# Nanobody substitutions against a ubiquinol-cytochrome c chaperone domain

The target is a ubiquinol-cytochrome c chaperone domain-containing protein from Hyphomicrobiales.

Target sequence: MIFSLFRKDPRRTTIATLYKRIATASRAPGLYAALGIPDTLEGRFEALSLHMVLVLRALRQLPQPADEVAKDLTDAFFRDMDASLREMGVGDTVVPKRMKKVAESFYGRAHAYDAPLNADDGEALALAFGRNVYGGEAPAGPLARYAFAADRGLKAMDLDTLLETGPTFPEPETFA

Starting nanobody, numbered sequentially along the chain: EVQLVESGGGLVQAGGSLRLSCVASGITLGYNFMAWYRQPPGNERDWVATIISSYELYADSVKGRFTVSRDNAKNTLYLQMNSLEPEDTATYYCWDGFREIWGQGTLVTVSS

This is the structural model for those sequences.
């Protein structure tokens, strides 16, 4: 009881900060200007989803309480998506159906990126990005190289560093 | 090491209630997108309910009678089933939307 109360309060602040850092990284101008991610609502969702997937992958390799962090981080993501839909004027009766689509899209991206990243398969990842992020047939090689570099860097971090200093991502411009 | 284990099934008379539990272990992302499905004897697996963060969605056949909920502290998904009908007889499965994994199922039999 007492231990849970103390941990809950500090953890909520830490998770909100972690999510905000991920969201900020997903809006780095180089992703759009240099790597060509469309600067649209859809492109911003794809960039945010990618950065979330990369951090969740890193958390998956870490000992407890990384599982609790990942759960809370994912909740923060979906609360932000909910808030965004409502700010856009989506009606209360429609939001749950839209959130189901958001979840399907996010977890579909997680599956689509997870296997190529695990296999170190740059061509497969570039094709997945081409379809999901750029809406086309051409592989997205630069974004794939960015994602592999980010994945390697994040997987080298321990939980304390991720929570206290925050996740680090490469400069997108260096992969253009 | 990711597992879903359902429990709480059994034999119940029509009009009765049961609460199913699904305990998750080794899952880091699944609690934000989880669902219940059921497979009636000799039939295909049917969707029952889905929970996404704060949102609950139900199949028309169970609306008003079933409630999905979760307890994140216990890593547990629940299905509260009220006003049970013989047509609710099925093996009930928990599903994690991130890893797309299924539990082993728990049998619910509703007698008339």
């Amino acid at each position: 009881m007492i231990f849970s109360l103390f941990r809950k309060d500090p953890r909520r602040t830490t998770i909100a900060t972690l999510y905000k850092r991920i969201a900020t990284a997903s809006r780095a101008p180089g992703l759009y200007a240099a790597l060509g991610i469309p600067d649209t609502l859809e492109g911003r969702f794809e960039a945010l989803s990618l950065h979330m997937v990369l951090v969740l992958r890193a958390l998956r390799q870490l000992p407890q309480p990384a599982d609790e962090v990942a759960k809370d981080l994912t909740d923060a993501f979906f609360r932000d998506m909910d808030a965004s839909l409502r700010e856009m004027g989506v009606g209360d009766t429609v939001v749950p159906k839209r959130m189901k689509k958001v979840a399907e899209s996010f977890y579909g991206r997680a599956h689509a990126y997870d296997a190529p990243l695990n296999a170190d398969d740059g061509e497969a990842l570039a094709l997945a990005f081409g379809r999901n992020v750029y809406g086309g047939e051409a592989p997205a090689g630069p974004l794939a190289r960015y994602a592999f570099a980010a994945d390697r860097g994040l997987k080298a971090m321990d939980l304390d560093t991720l929570l206290e200093t925050g996740p680090t991502f490469p400069e997108p411009e260096t992969f253009a | 090491e990711v597992q879903l284990v359902e429990s709480g099934g059994g034999l119940v008379q029509a009009g009765g209630s049961l609460r199913l539990s699904c305990v998750a272990s080794g899952i880091t992302l699944g609690y934000n997108f989880m669902a219940w499905y059921r497979q009636p004897p000799g039939n295909e697996r049917d969707w029952v309910a889905t929970i996404i963060s704060s949102y609950e969605l139900y199949a028309d056949s169970v609306k008003g009678r079933f409630t999905v909920s979760r307890d994140n502290a216990k890593n547990t998904l629940y299905l509260q089933m009220n006003s049970l009908e013989p047509e609710d007889t099925a093996t009930y499965y928990c599903w994690d939307g991130f890893r797309e994994i299924w539990g082993q199922g728990t049998l619910v039999t509703v007698s008339s």

All structures and binding effects described here come from computer prediction, and none from laboratory measurement.

## CDR1 and the base of CDR2

Q: With the starting nanobody as the reference, what does F33M in CDR1 do to binding?

A: It greatly strengthens predicted binding, and this mutant becomes the reference. Phenylalanine packs against target A103 and Y107. Methionine keeps those contacts and adds target E104, while binder L57 gains contact with target P96. A flexible hydrophobic chain may follow this helical surface better than a rigid ring.

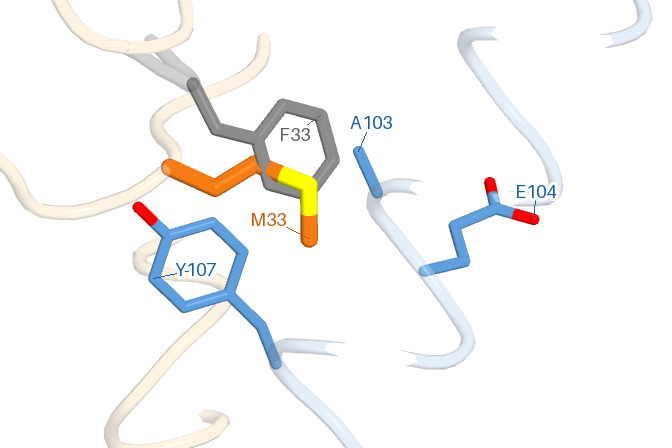
F33M beside target A103, E104 and Y107, with the old side chain in gray, the new one in orange and target residues in blue. In every panel, a dashed line is a polar contact in that particular model; a bond that most other predictions lack is treated as absent in the text.

Q: Does T50N in CDR2 leave the target bound more firmly than the reference does?

A: No, less firmly, according to the prediction, so T50 stays. Threonine only grazes target K100, and asparagine does the same. The contacts do not explain the loss, though threonine's branched side chain may suit the nanobody's own strand better.

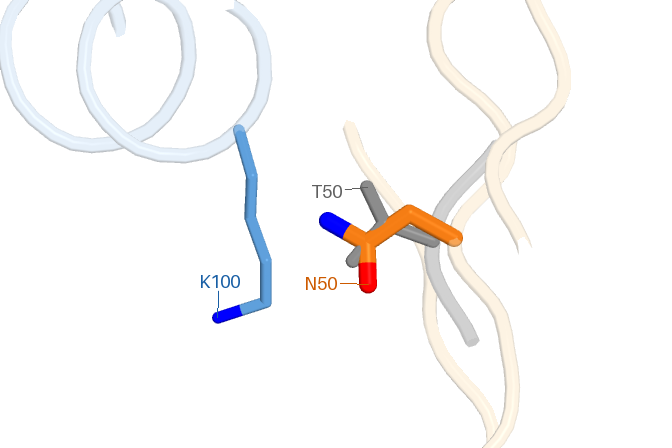
T50N with target K100.

Q: If the reference acquires Y31V in CDR1, which way would binding move?

A: Downward, the prediction says, and Y31 is kept. Both residues pack against target A70 and K71 and make a backbone hydrogen bond to target Y107. With the same partners on either side, the cause is uncertain. Valine may simply cover less of the surface than tyrosine's broad ring.

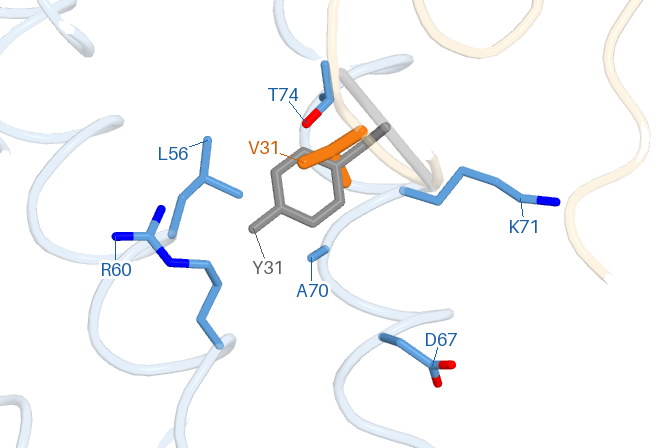
Y31V among target L56, R60, D67, A70, K71 and T74.

## CDR3 and the helix bearing target H111

Q: What's the likely effect of E100Y in CDR3?

A: Likely a loss in predicted binding, so the reference is unchanged. Glutamate rests against target H111, whereas tyrosine lies against target R60 and D114, and the whole nanobody shifts. Binder R99 now touches target R60, but binder M33 leaves target A103 and E104, and binder F98 leaves target A110. The new contacts appear to cost more useful ones.

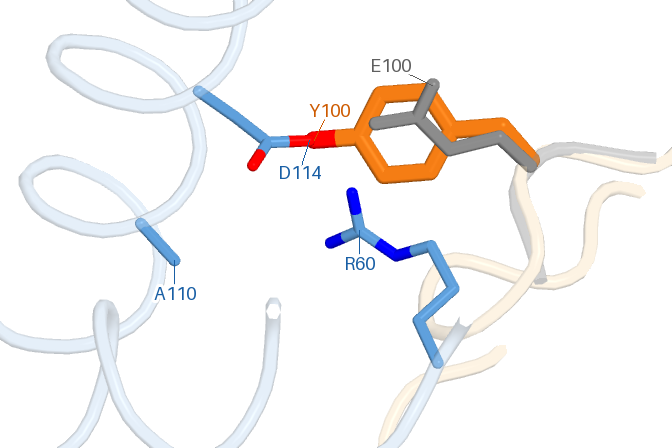
E100Y near target R60, A110 and D114, with the old binder laid onto the new pose.

Q: Does F98M in CDR3 raise binding?

A: It doesn't; it lowers predicted binding sharply and is dropped. Phenylalanine spreads across target R60, Y107, A110, H111 and D114. Methionine keeps only the packing on A110 and a backbone hydrogen bond to H111, and binder E100 also loses touch with that histidine. The exchange that helps at binder position 33 hurts here, probably because this wide patch needs the flat face of a ring.

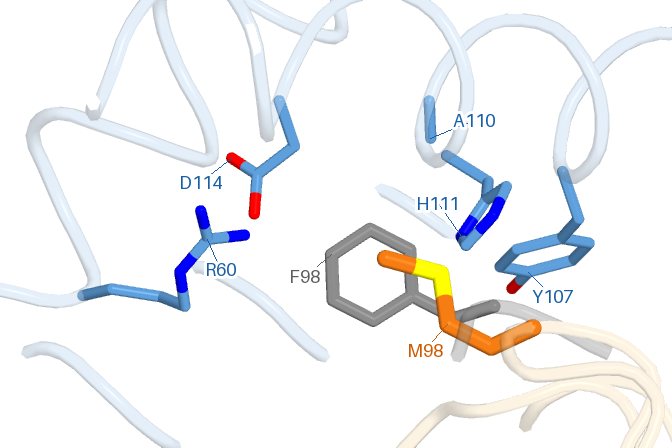
F98M among target R60, Y107, A110, H111 and D114.

## Aromatic and polar positions across the loops

Q: What does Y31I+Y55V, in CDR1 and CDR2, do to binding?

A: It greatly weakens predicted binding, and both tyrosines stay. In the reference, binder Y31 lies against target A70 and K71, while binder Y55 brushes target D75, F78, R79 and D82. The mutant cannot be placed reliably on the target, so its contacts are unknown. The loss agrees with Y31V, but the share due to each substitution cannot be separated.

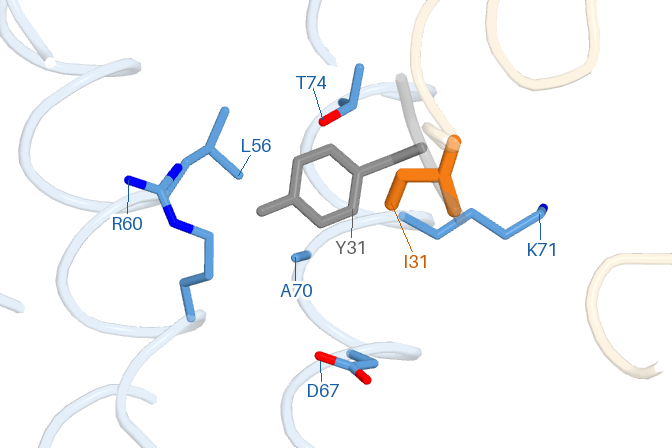
The Y31I substitution among target L56, R60, D67, A70, K71 and T74.

Q: Would N32K in CDR1 hold the target more firmly than the reference does?

A: No, much less firmly in the model, so N32 remains. Asparagine makes only light contact with target Y107, and lysine finds no stable partner. Elsewhere, binder L57 leaves target K100, binder F98 loses its backbone hydrogen bond to target H111, and binder E100 leaves that histidine too. These scattered losses suggest that a long, charged side chain here disturbs how the loops sit.

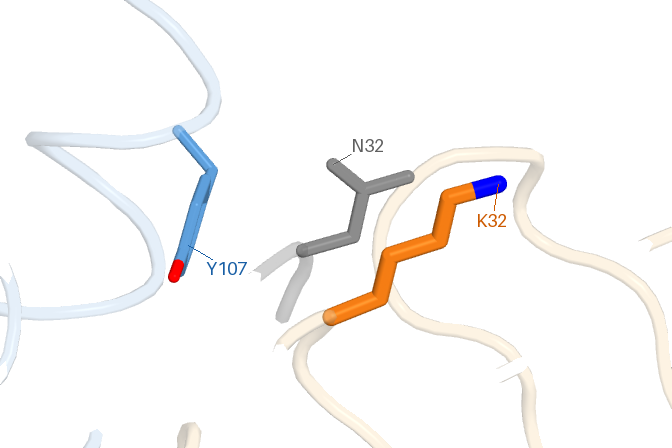
N32K beside target Y107.

Q: Suppose the reference takes on F98Y+E100K in CDR3. Which way would binding go?

A: Upward, by the prediction, and this mutant becomes the reference. Binder Y98 keeps the packing on target Y107, A110 and H111 and forms a hydrogen bond to target D114, although the R60 contact and the backbone bond to H111 disappear. Binder K100 has no lasting target contact, where glutamate touched H111. Tyrosine's hydroxyl is a plausible source of the gain, but the charge reversal could also matter, and neither substitution is tested alone.

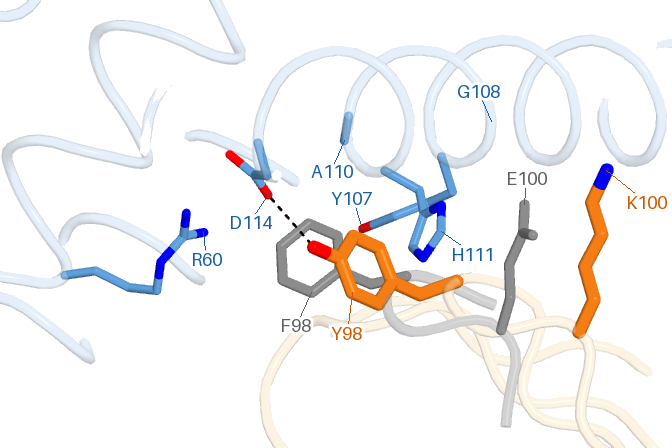
F98Y+E100K with target R60, Y107, G108, A110, H111 and D114.

## CDR2 and its neighbors around target F78 and M99

Q: What effect is expected from I52A in CDR2?

A: Likely no real change in predicted binding, so the reference keeps I52. Isoleucine touches target F78, A103 and Y107, while alanine reaches only F78. Binder Y55 also loses target R79, and binder Y98 loses target Y107. The contacts do not show why this costs so little, but isoleucine's full bulk seems dispensable.

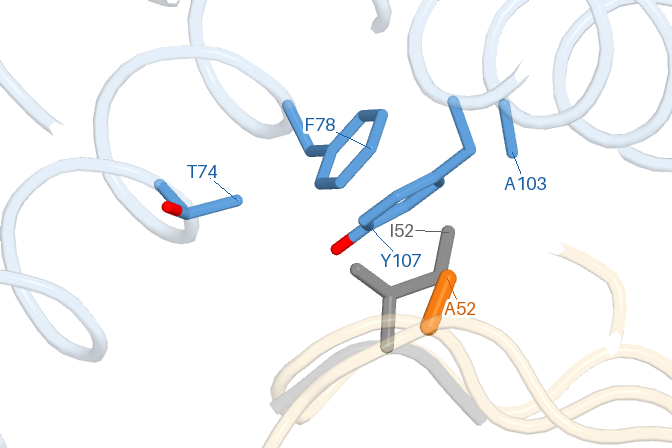
I52A among target T74, F78, A103 and Y107.

Q: Does M33L+I52L, in CDR1 and CDR2, raise binding?

A: It doesn't; predicted binding falls, and neither substitution is kept. Binder L33 meets target A103, E104 and Y107, just as methionine does. Binder L52 retains target F78 and A103 but loses Y107. Since I52A gives up that contact with no clear penalty, it is a weak explanation. Leucine's branching may fit less well at either position.

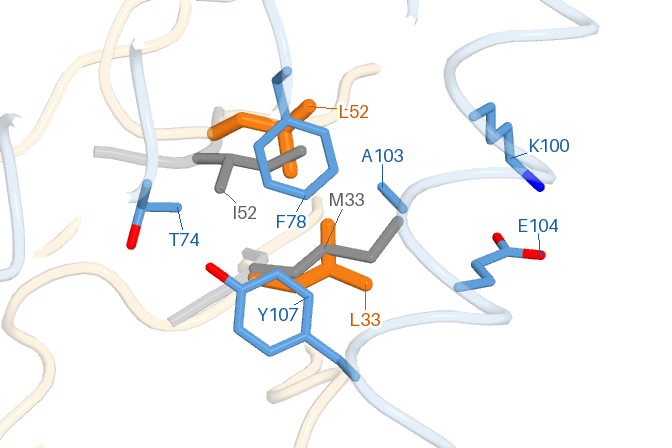
M33L+I52L with target T74, F78, K100, A103, E104 and Y107.

Q: What does L57S in CDR2 do to binding?

A: It weakens predicted binding severely, so L57 stays. Leucine nestles against target P96, M99 and K100, while serine just skims P96. Proline, methionine and the hydrocarbon stem of lysine can together offer a greasy surface, which a small polar side chain probably leaves uncovered.

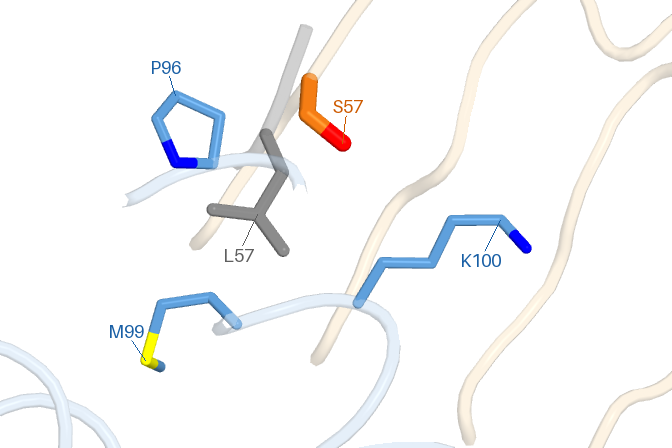
L57S beside target P96, M99 and K100.

Q: Does I52Y+W95H, in CDR2 and CDR3, give a firmer hold on the target than the reference has?

A: No, a far weaker one is predicted, and the pair is discarded. Binder Y52 touches the same target F78, A103 and Y107 as isoleucine. Binder W95 rests on target E104, but histidine makes no consistent contact. Binder Y55 gains packing and a hydrogen bond to the backbone at target D75, yet both it and binder L57 lose target M99. Crowding at position 52, the loss of tryptophan's large ring, or both could be responsible.

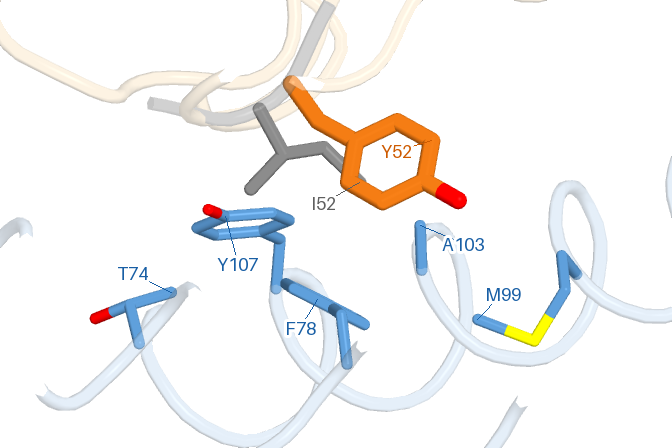
The I52Y substitution among target T74, F78, M99, A103 and Y107.

Q: If T50D+I52Y is added to CDR2 of the reference, where would binding head?

A: Downward in the model, so the reference stands. Unlike threonine, binder D50 forms a salt bridge with target K100, but it also sits near the like charge of target E104, which may offset the attraction. Binder Y52 again keeps isoleucine's partners, and binder Y55 and L57 again lose target M99. That recurring loss hints that tyrosine at position 52 nudges CDR2 out of place, though I52Y is never tested alone.

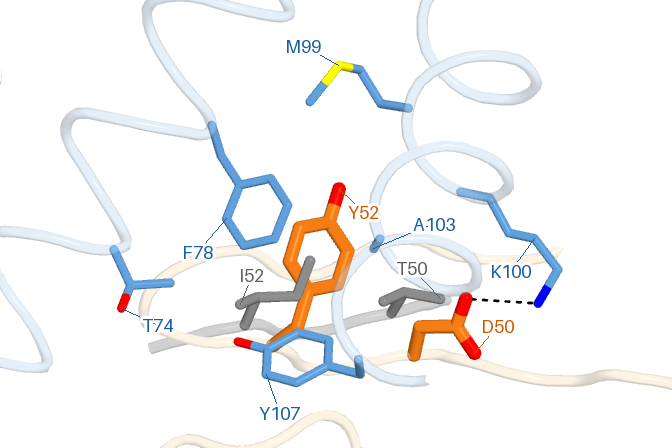
T50D+I52Y with target T74, F78, M99, K100, A103 and Y107.

## The loops along the target's helices

Q: What is the likely effect of N32F+Y98L, in CDR1 and CDR3?

A: Likely a large loss in predicted binding, and neither is carried forward. Binder F32 packs against target Y107 more fully than asparagine does. Binder L98, however, only brushes target Y107 and H111, giving up tyrosine's packing on A110 and its hydrogen bond to D114. Together with F98M, this suggests that position 98 needs a ring, although N32F may contribute to the loss.

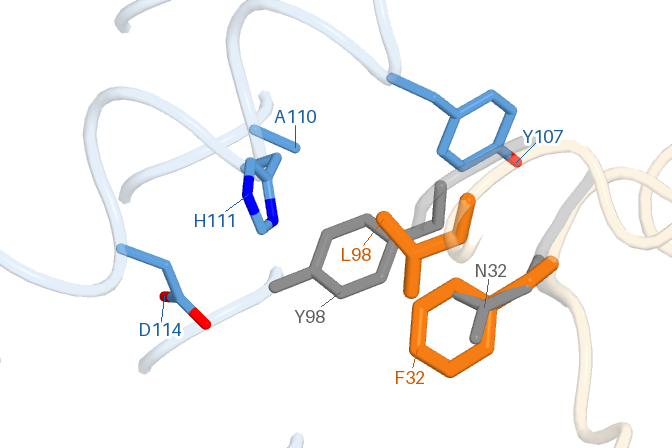
N32F+Y98L with target Y107, A110, H111 and D114.

Q: Does L57E in CDR2 raise binding?

A: It doesn't; predicted binding drops steeply, and L57 is retained. Leucine covers target P96, M99 and K100, while the glutamate mutant has no dependable modelled position on the target. An acid might seem a natural partner for that lysine, but this result and L57S both point to a need for hydrophobic packing.

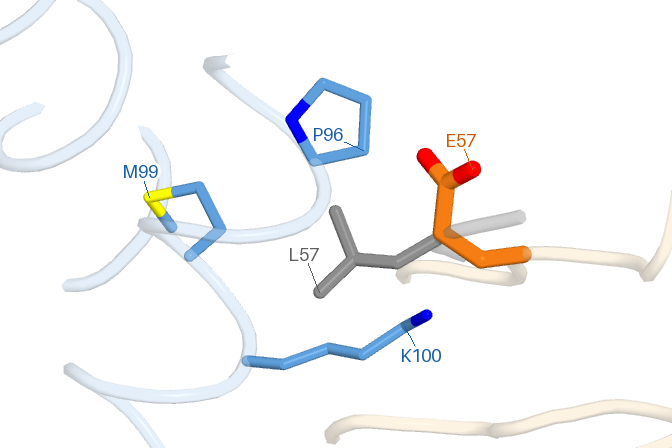
L57E beside target P96, M99 and K100.

Q: What does M33I+Y98N, in CDR1 and CDR3, do to binding?

A: It weakens predicted binding greatly, leaving the reference as it is. Binder M33 normally lies on target A103, E104 and Y107, and binder Y98 continues along that helix to A110, H111 and D114. The mutant's placement is too uncertain for its contacts to be read. Altering both footholds probably removes too much packing, but neither substitution can be singled out.

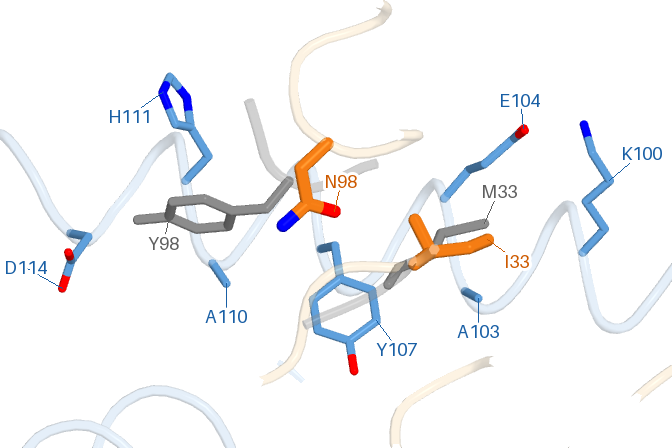
M33I+Y98N with target K100, A103, E104, Y107, A110, H111 and D114.

Q: Is the target held more firmly with S53A in CDR2 than with the reference?

A: Yes, more firmly, as predicted, and this mutant becomes the reference. Serine hydrogen-bonds to target D75 and to the backbone of target K71. Alanine instead packs against target K71 and T74. Binder Y55 gains a backbone hydrogen bond to target D75, while binder Y31 loses its own to target Y107. Burying a hydroxyl means stripping away its water, so a snug methyl group may be worth more here than serine's bonds.

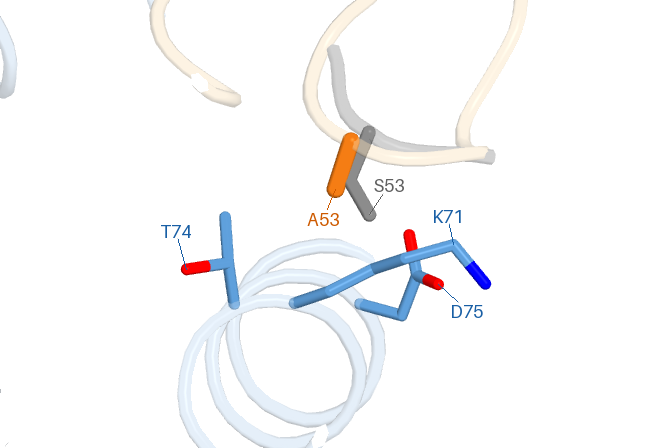
S53A beside target K71, T74 and D75.

Q: If the reference acquires S54W+Y98L, in CDR2 and CDR3, which way would binding move?

A: Far downward, the model indicates, so both are rejected. Binder S54 hydrogen-bonds to target D75 through its backbone and side chain, and binder Y98 holds the patch from target Y107 to D114. No trustworthy arrangement emerges for the mutant. Tryptophan may be too bulky beside D75, but Y98L also appears in an earlier mutant that fares badly, so the effect of S54W itself is unknown.

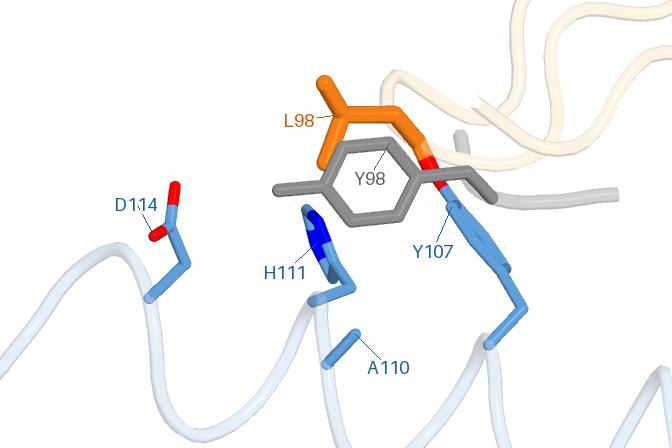
The Y98L substitution beside target Y107, A110, H111 and D114.

## What the target wants from a binder

Q: Which design comes out best overall?

A: The last reference, F33M+S53A+F98Y+E100K. It is predicted to bind far better than the starting nanobody, and its interface is modelled with confidence.

Final sequence: EVQLVESGGGLVQAGGSLRLSCVASGITLGYNMMAWYRQPPGNERDWVATIIASYELYADSVKGRFTVSRDNAKNTLYLQMNSLEPEDTATYYCWDGYRKIWGQGTLVTVSS

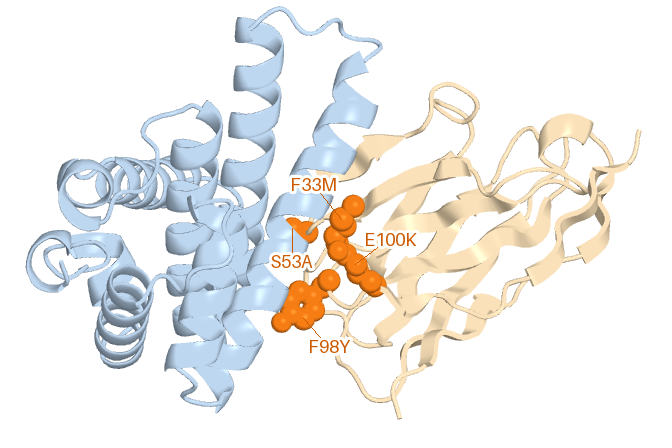
The final complex, with the target in pale blue, the binder in pale orange and the side chains that differ from the start as orange spheres.

Q: What do the predictions favor?

A: They favor close hydrophobic and aromatic packing on the target's helices, with hydrogen bonds to its aspartates. Along the helix from target A103 to D114, that means a flexible methionine at binder position 33 and an aromatic ring at 98, where tyrosine can bond to D114. The patch at target P96, M99 and K100 calls for a hydrophobic residue such as leucine at binder position 57. Beside target K71, tyrosine is preferred at binder position 31 and a small, nonpolar alanine at 53.

Other contacts are retained without being tested singly. Binder S54 and Y55 hydrogen-bond to target D75, Y55 also bonds to target D82, and binder W95 rests on target E104. Framework residues Y37 and W47 lie against target K100. Binder position 52 accepts isoleucine or alanine, and threonine at 50 and asparagine at 32 outperform the replacements tried.

The predictions argue against polar or charged residues at binder position 57, lysine at 32, losing the ring at 31 or 98, and tyrosine at 100 or, less certainly, at 52. They also caution against judging a substitution by its polar bonds alone: the mutant that adds a salt bridge to target K100 loses predicted binding, while the one that trades serine's hydrogen bonds for alanine's packing gains it.